Student: The starting design is a 64-residue minibinder against the UPF0223 protein SGO_1052 from Streptococcus gordonii.

Target: MNKNYSYPLDLSWSTEELASVLSFLNDVEKAYESKVSAQQLLGSYAVFKEVVPSKAEEKRIGREFESVSGYSLYRAVQAAKNTEKGMISLGK

Starting design: SDRERRRARFFRLVRSYLSVIKQFKARGDDERVAKLRDKLLQSVSEYDDDELRAYVRRKLREIA

The two are predicted to dock like this:
Amino acid sequence: MNKNYSYPLDLSWSTEELASVLSFLNDVEKAYESKVSAQQLLGSYAVFKEVVPSKAEEKRIGREFESVSGYSLYRAVQAAKNTEKGMISLGK
Amino acid sequence: SDRERRRARFFRLVRSYLSVIKQFKARGDDERVAKLRDKLLQSVSEYDDDELRAYVRRKLREIA
């Protein structure tokens, strides 16, 4: 539960791509720290996948993010897919 | 508390923008600096916290 961590960003990304990745990671944080709609998280995930289409890169980013935050991108996305409509809350 | 977690989340976002802006400024990439500055200021304007807005504006001036 480290509140002061840095996001795993890639400086080769455009400014729009950087913003998109941050938006998705912020939604994952909301899923664990409070709640977020499944539709919102899947929407930001779809845009994130446009930036990071490679599964290998997605897993690398996911490992880096989980190591600093404790939050799993995979679990958040799976929860959103299983819920489809409604809110996700993982960290209570 | 939920308020403390939301503030911490937003503060992490601010630090990430500032860090990336500094790196592009050091590389002379003024176009990315300007675009990222605008995105950060937009995000901050949507967050109801006058002290954080003042902090961000001060930090951006220091980078310029």
């Amino acid at each position: 539960m480290n509140k002061n961590y840095s996001y795993p960003l890639d400086l080769s990304w455009s400014t729009e791509e950087l913003a998109s990745v941050l938006s998705f990671l912020n939604d994952v944080e909301k899923a664990y720290e409070s709640k977020v709609s499944a539709q919102q998280l899947l929407g930001s995930y779809a845009v994130f996948k446009e930036v990071v289409p490679s599964k290998a890169e997605e897993k690398r980013i996911g490992r880096e993010f989980e190591s600093v935050s404790g939050y799993s991108l995979y679990r958040a996305v799976q929860a959103a897919k299983n819920t489809e409509k409604g809110m996700i809350s993982l960290g209570k | 508390s939920d308020r403390e977690r939301r503030r911490a989340r937003f503060f992490r976002l601010v630090r990430s923008y500032l860090s990336v802006i500094k790196q592009f400024k050091a590389r002379g990439d003024d176009e990315r600096v300007a675009k990222l500055r605008d995105k950060l200021l937009q995000s901050v304007s949507e967050y109801d916290d006058d002290e954080l807005r003042a902090y961000v504006r001060r930090k951006l001036r220091e980078i310029a």

How does it sit?

Tutor: The interfaces are computer models, and the effects on binding are predicted from them, not measured. Residues belong to the binder unless I call them the target's. On helix 1, R9 forms a salt bridge with target E33, while R12 pairs with target E29 and E33, hydrogen-bonds to target Y5 and lies against target Y7. L13, Y17, V20 and F24 cover target leucines. On helix 2, R32, K35, L36 and K39 surround target T15.

Student: What is the net effect of K35E+D48G on binding?

Tutor: A predicted gain, so both mutations carry forward. K35 only rests against target T15, whereas E35 also hydrogen-bonds to it, as a carboxylate readily can. R32 trades its bond to target L11's backbone for bonds to target W13 and T15. Position 48 has no lasting target contact, though its contribution can't be separated.

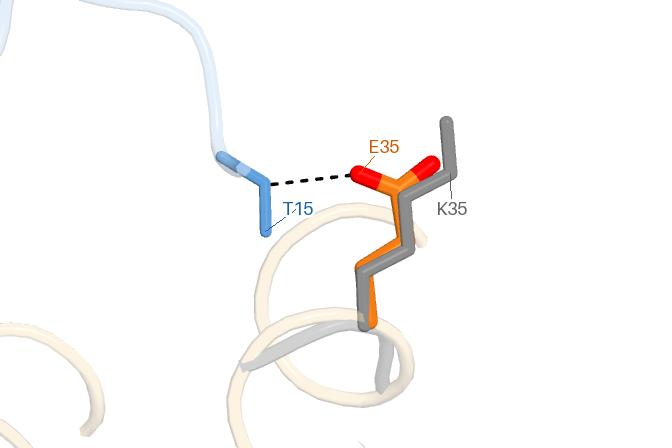
K35E beside target T15, with the old side chain gray, the new one orange and target residues blue. In every panel, a dashed line is a polar contact in that particular model; the text goes by what most predictions agree on, which may be fewer bonds.

Student: With E35K+K39L+D50P, would the complex be more or less stable?

Tutor: Less stable, by prediction. Positions 35 and 32 revert to their earlier contacts, and uncharged L39 touches target T15 in place of K39's salt bridge to target E16. P50 makes no steady contact, but proline might disturb helix 3.

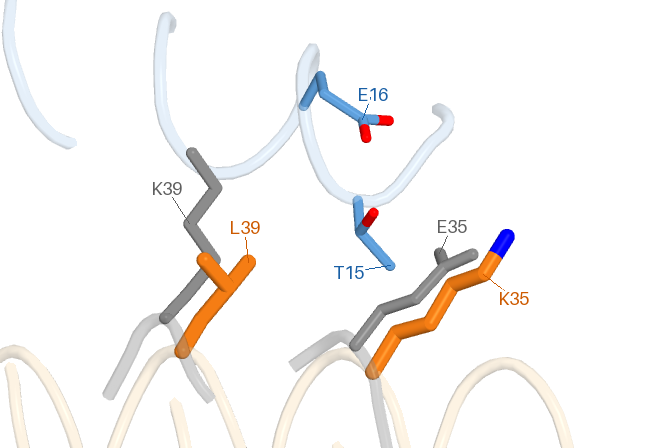
K39L and E35K with target T15 and E16.

Student: Up, down or flat: how does R5H+R15L+R32N affect binding?

Tutor: Down, in the model. H5 preserves the contacts with target E33, and L15 leans on target N4. But N32 loses arginine's bonds to target W13 and T15, perhaps for lack of reach, and K39's salt bridge goes too.

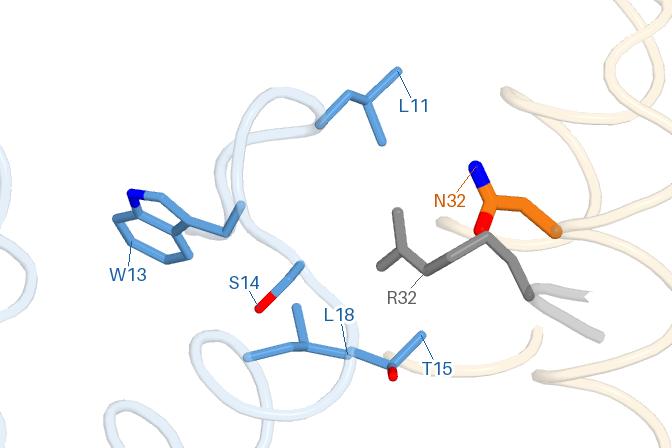
R32N near target W13, S14 and T15.

Student: What does R32K+K39F+E46S do to binding overall?

Tutor: No net effect is predicted, so it isn't kept. K32 retains only the bond to target T15. F39 exchanges the salt bridge for contact with target T15 and A19, and position 46 stays out of the interface. New bonds from R15 and S16 to the target's backbone may offset the losses.

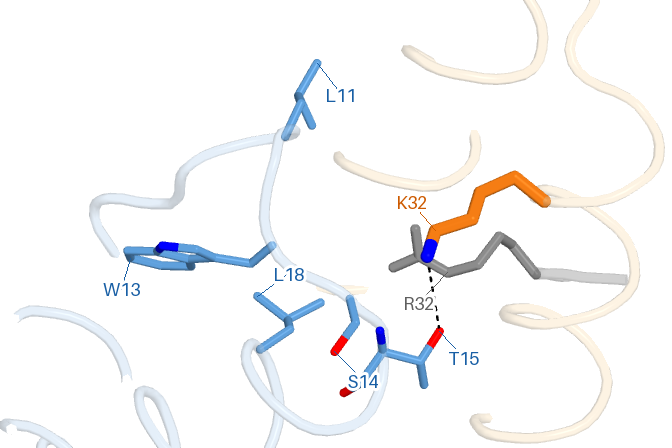
R32K near target W13, S14 and T15.

Student: Would R5N+F24R+L36N make the complex more or less stable?

Tutor: Less stable, as computed. N5 loses the bond to target E33's backbone. R24 bonds to the backbone of target L11 and W13, and N36 to target T15, but both replace nonpolar contacts. Those bonds may not repay the cost of taking polar groups out of water.

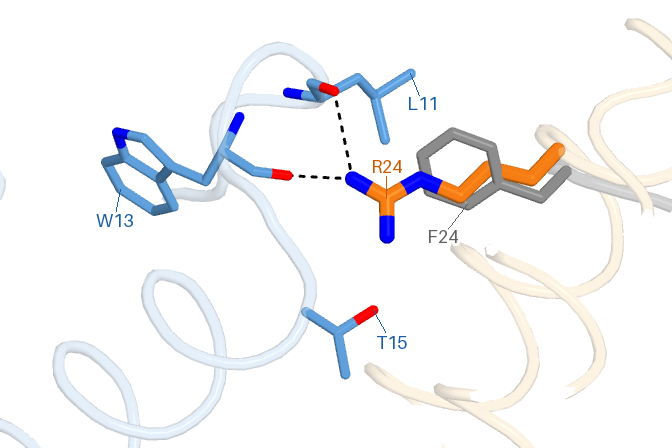
F24R with target L11, W13 and T15.

Student: Is binding up, down or flat with R15N+E35K?

Tutor: Predicted down. N15 gives up only glancing contacts with target N4 and Y5. K35 loses the hydrogen bond to target T15, and R32 again swings from target W13 and T15 to target L11, which seems the likelier cost.

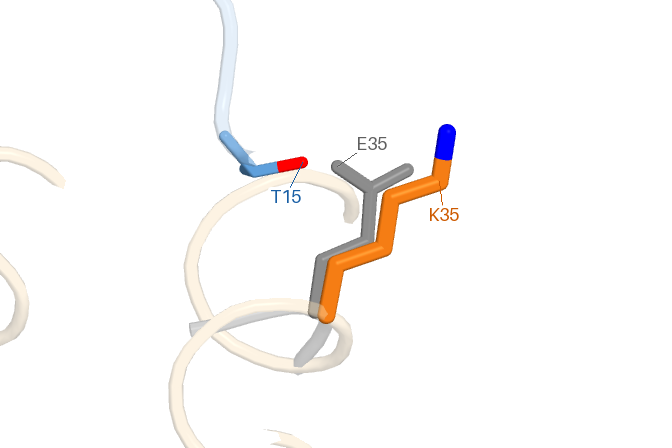
E35K beside target T15.

Student: What is the net effect of R12L+L36S?

Tutor: A large predicted loss. This mutant can't be placed reliably, so its contacts are unknown. Chemically, leucine cannot reproduce R12's salt bridges to target E29 and E33, and serine offers target T15 less surface than L36.

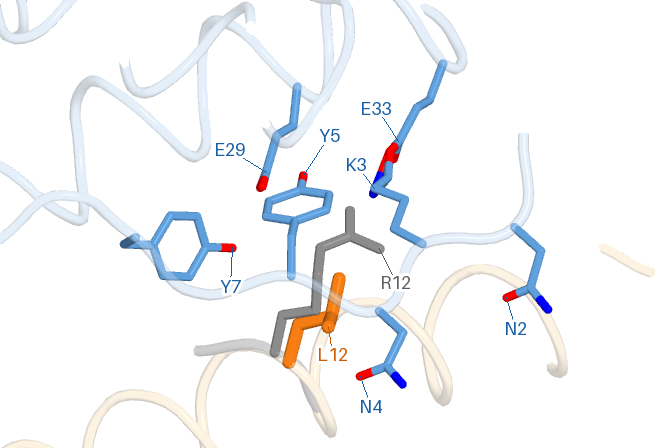
R12L with target Y5, Y7, E29 and E33.

Student: If R32K+K39I went in, would the complex be more or less stable?

Tutor: It is expected to be less stable. K32 still bonds to target W13's backbone but merely touches target T15. I39 also meets that threonine, and has no charge to pair with target E16. Either lost polar contact could matter.

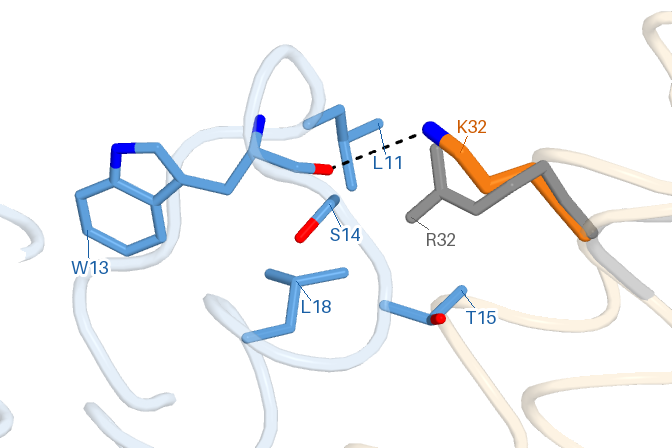
R32K among target L11, W13, S14, T15 and L18.

Student: Up, down or flat for R12M+R15T?

Tutor: Sharply down, the prediction says. M12 lies along target K3, N4, Y5 and E29 without arginine's hydrogen bond or salt bridges, and R9 loses its bridge to target E33. T15 just grazes target S6. Leaving the target glutamates unpaired is a plausible cause.

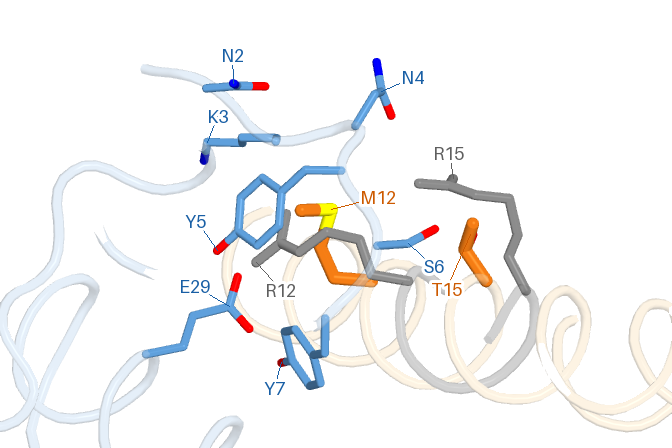
R12M and R15T with target K3, N4, Y5, S6 and E29.

Student: What is the net result of R32T+E35N+L36M?

Tutor: A loss in modelled binding. M36 extends to target L18, but T32 loses the bonds to target W13 and T15, and N35 touches that threonine without bonding. The extra nonpolar contact apparently doesn't compensate.

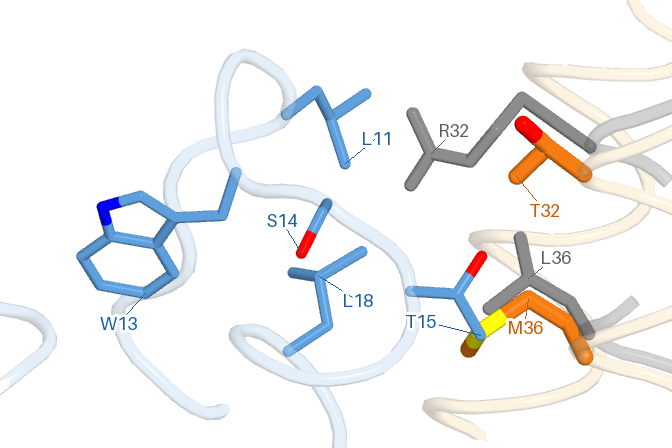
R32T and L36M near target W13, T15 and L18.

Student: Is the complex more or less stable with R15T+S16I+K39V?

Tutor: Far less stable by prediction, with no trustworthy arrangement to explain why. Valine can't keep K39's bridge to target E16, and branched isoleucine might crowd target Y7 where serine fits, but that is conjecture.

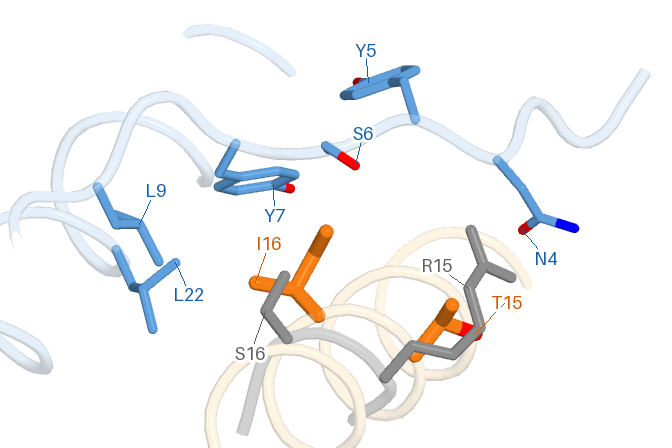
S16I and R15T with target Y5, Y7, L9 and L22.

Student: Does R12Y+L36T send binding up, down or leave it flat?

Tutor: Down in the model, and the binder shifts. Y12 hydrogen-bonds to target E33, while R15 takes over the salt bridges to target E29 and E33, perhaps cushioning the loss. R9 no longer nestles against that target helix, and T36 loses hold of target T15.

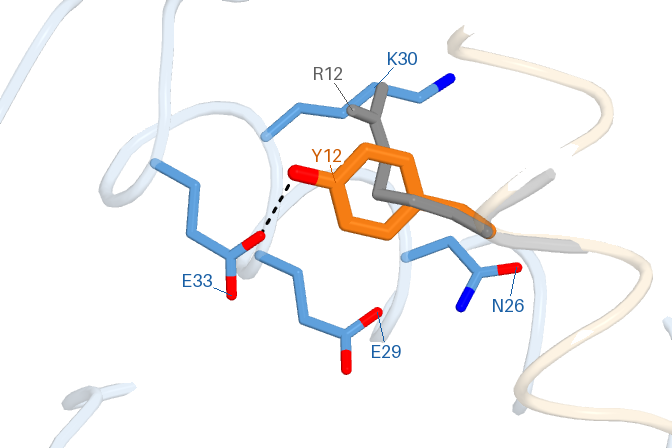
R12Y with target N26, E29, K30 and E33, the old binder laid onto the new pose.

Student: What is the net effect of R5H+R12T+S16M?

Tutor: A large computed loss. H5 only brushes target E33, and T12 target E29, while the salt bridges from positions 9 and 12 vanish. M16 reaches target L22 and F65 instead of target Y7, but L13 and V20 lose their leucine contacts.

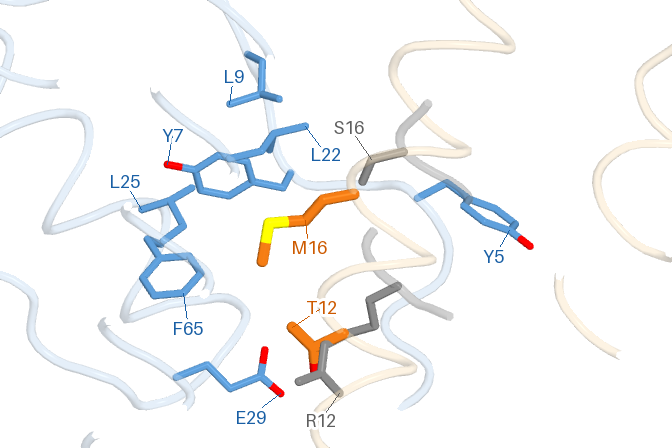
R12T and S16M with target Y7, L22, E29 and F65.

Student: Would R32K+L40V+V44A leave the complex more or less stable?

Tutor: More stable, as predicted, and it becomes the best design so far. K32 rests on target T15 without arginine's hydrogen bonds, and positions 40 and 44 have no steady target contact before or after. K39 gains contact with target T15 and E16, and R12 with target K3. The smaller side chains may let the helices settle differently, but the contacts don't clearly explain the gain.

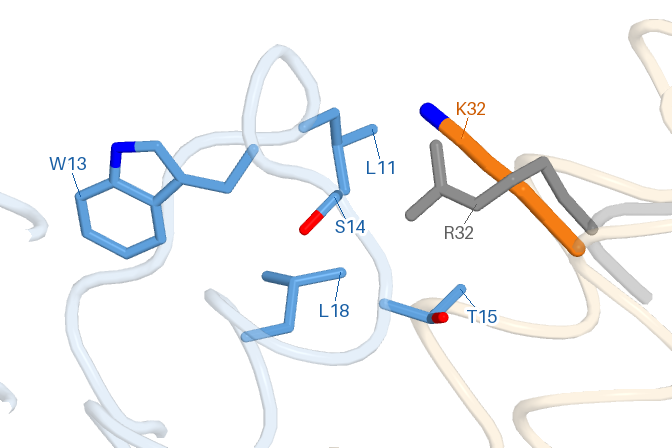
R32K beside target W13, S14 and T15.

Student: On that design, is R15N+V20L up, down or flat?

Tutor: Predicted binding goes up, and both mutations are kept. V20 touches target L11, whereas the longer L20 reaches target L9 and L18. N15 drops a hydrogen bond to target N4, so better filling of the leucine patch is the likelier reason, though no mutant isolates it.

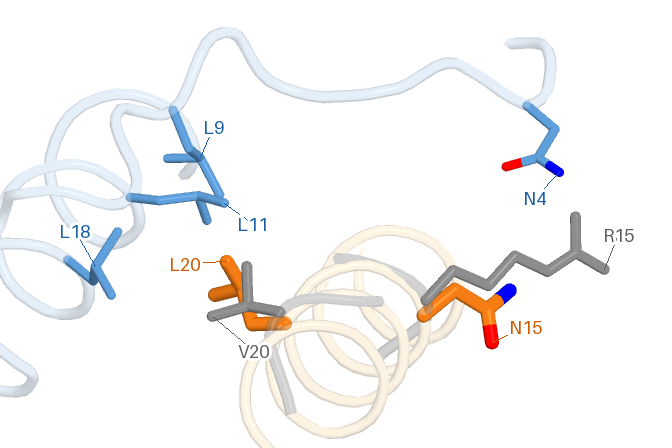
V20L and R15N with target N4, L9, L11 and L18.

Student: What is the net effect of adding E35K+K39L?

Tutor: None is predicted, so the best design so far stands. K35 loses the bond to target T15, and L39 the bridge to target E16. F24 gains contact with target L18, and K32 bonds to target L11's backbone, possibly compensating. The value of E35 and K39 seems to depend on their surroundings.

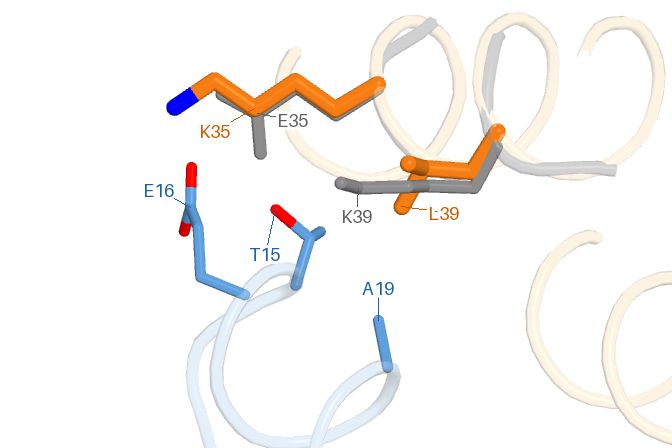
K39L and E35K with target T15, E16 and A19.

Student: Which design is best overall?

Tutor: The one carrying R15N+V20L+R32K+K35E+L40V+V44A+D48G. It is predicted to bind far better than the start, with a confidently modelled interface.

Final design: SDRERRRARFFRLVNSYLSLIKQFKARGDDEKVAELRDKVLQSASEYGDDELRAYVRRKLREIA

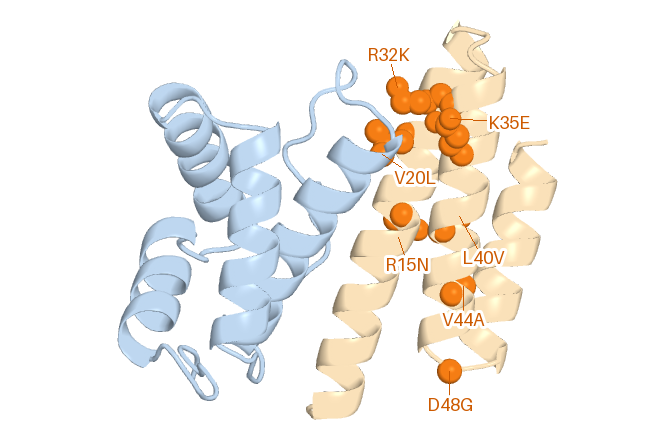
The final complex, with the target pale blue, the binder pale orange and side chains that differ from the start as orange spheres.

Student: So what does this target want from a binder?

Tutor: The predictions favor arginines at 9 and 12 facing target E29 and E33, with R5 bonding to the nearby backbone. Every mutant replacing R12 fares worse, usually much worse, although each carries other mutations. They also favor small S16 beside target Y7, and hydrophobic L13, Y17, L20 and F24 over target L9, L11, L18 and L22.

Around target T15, they favor a long, positive side chain at 32 and leucine at 36. E35 and K39 suit target T15 and E16, but appear replaceable together in the final design. Position 15 needn't be arginine, and smaller residues at 40 and 44 accompany a gain. They argue against leaving the target's E29 and E33 unpaired, putting short polar residues at 32, or trading nonpolar contacts at 24 and 36 for hydrogen bonds.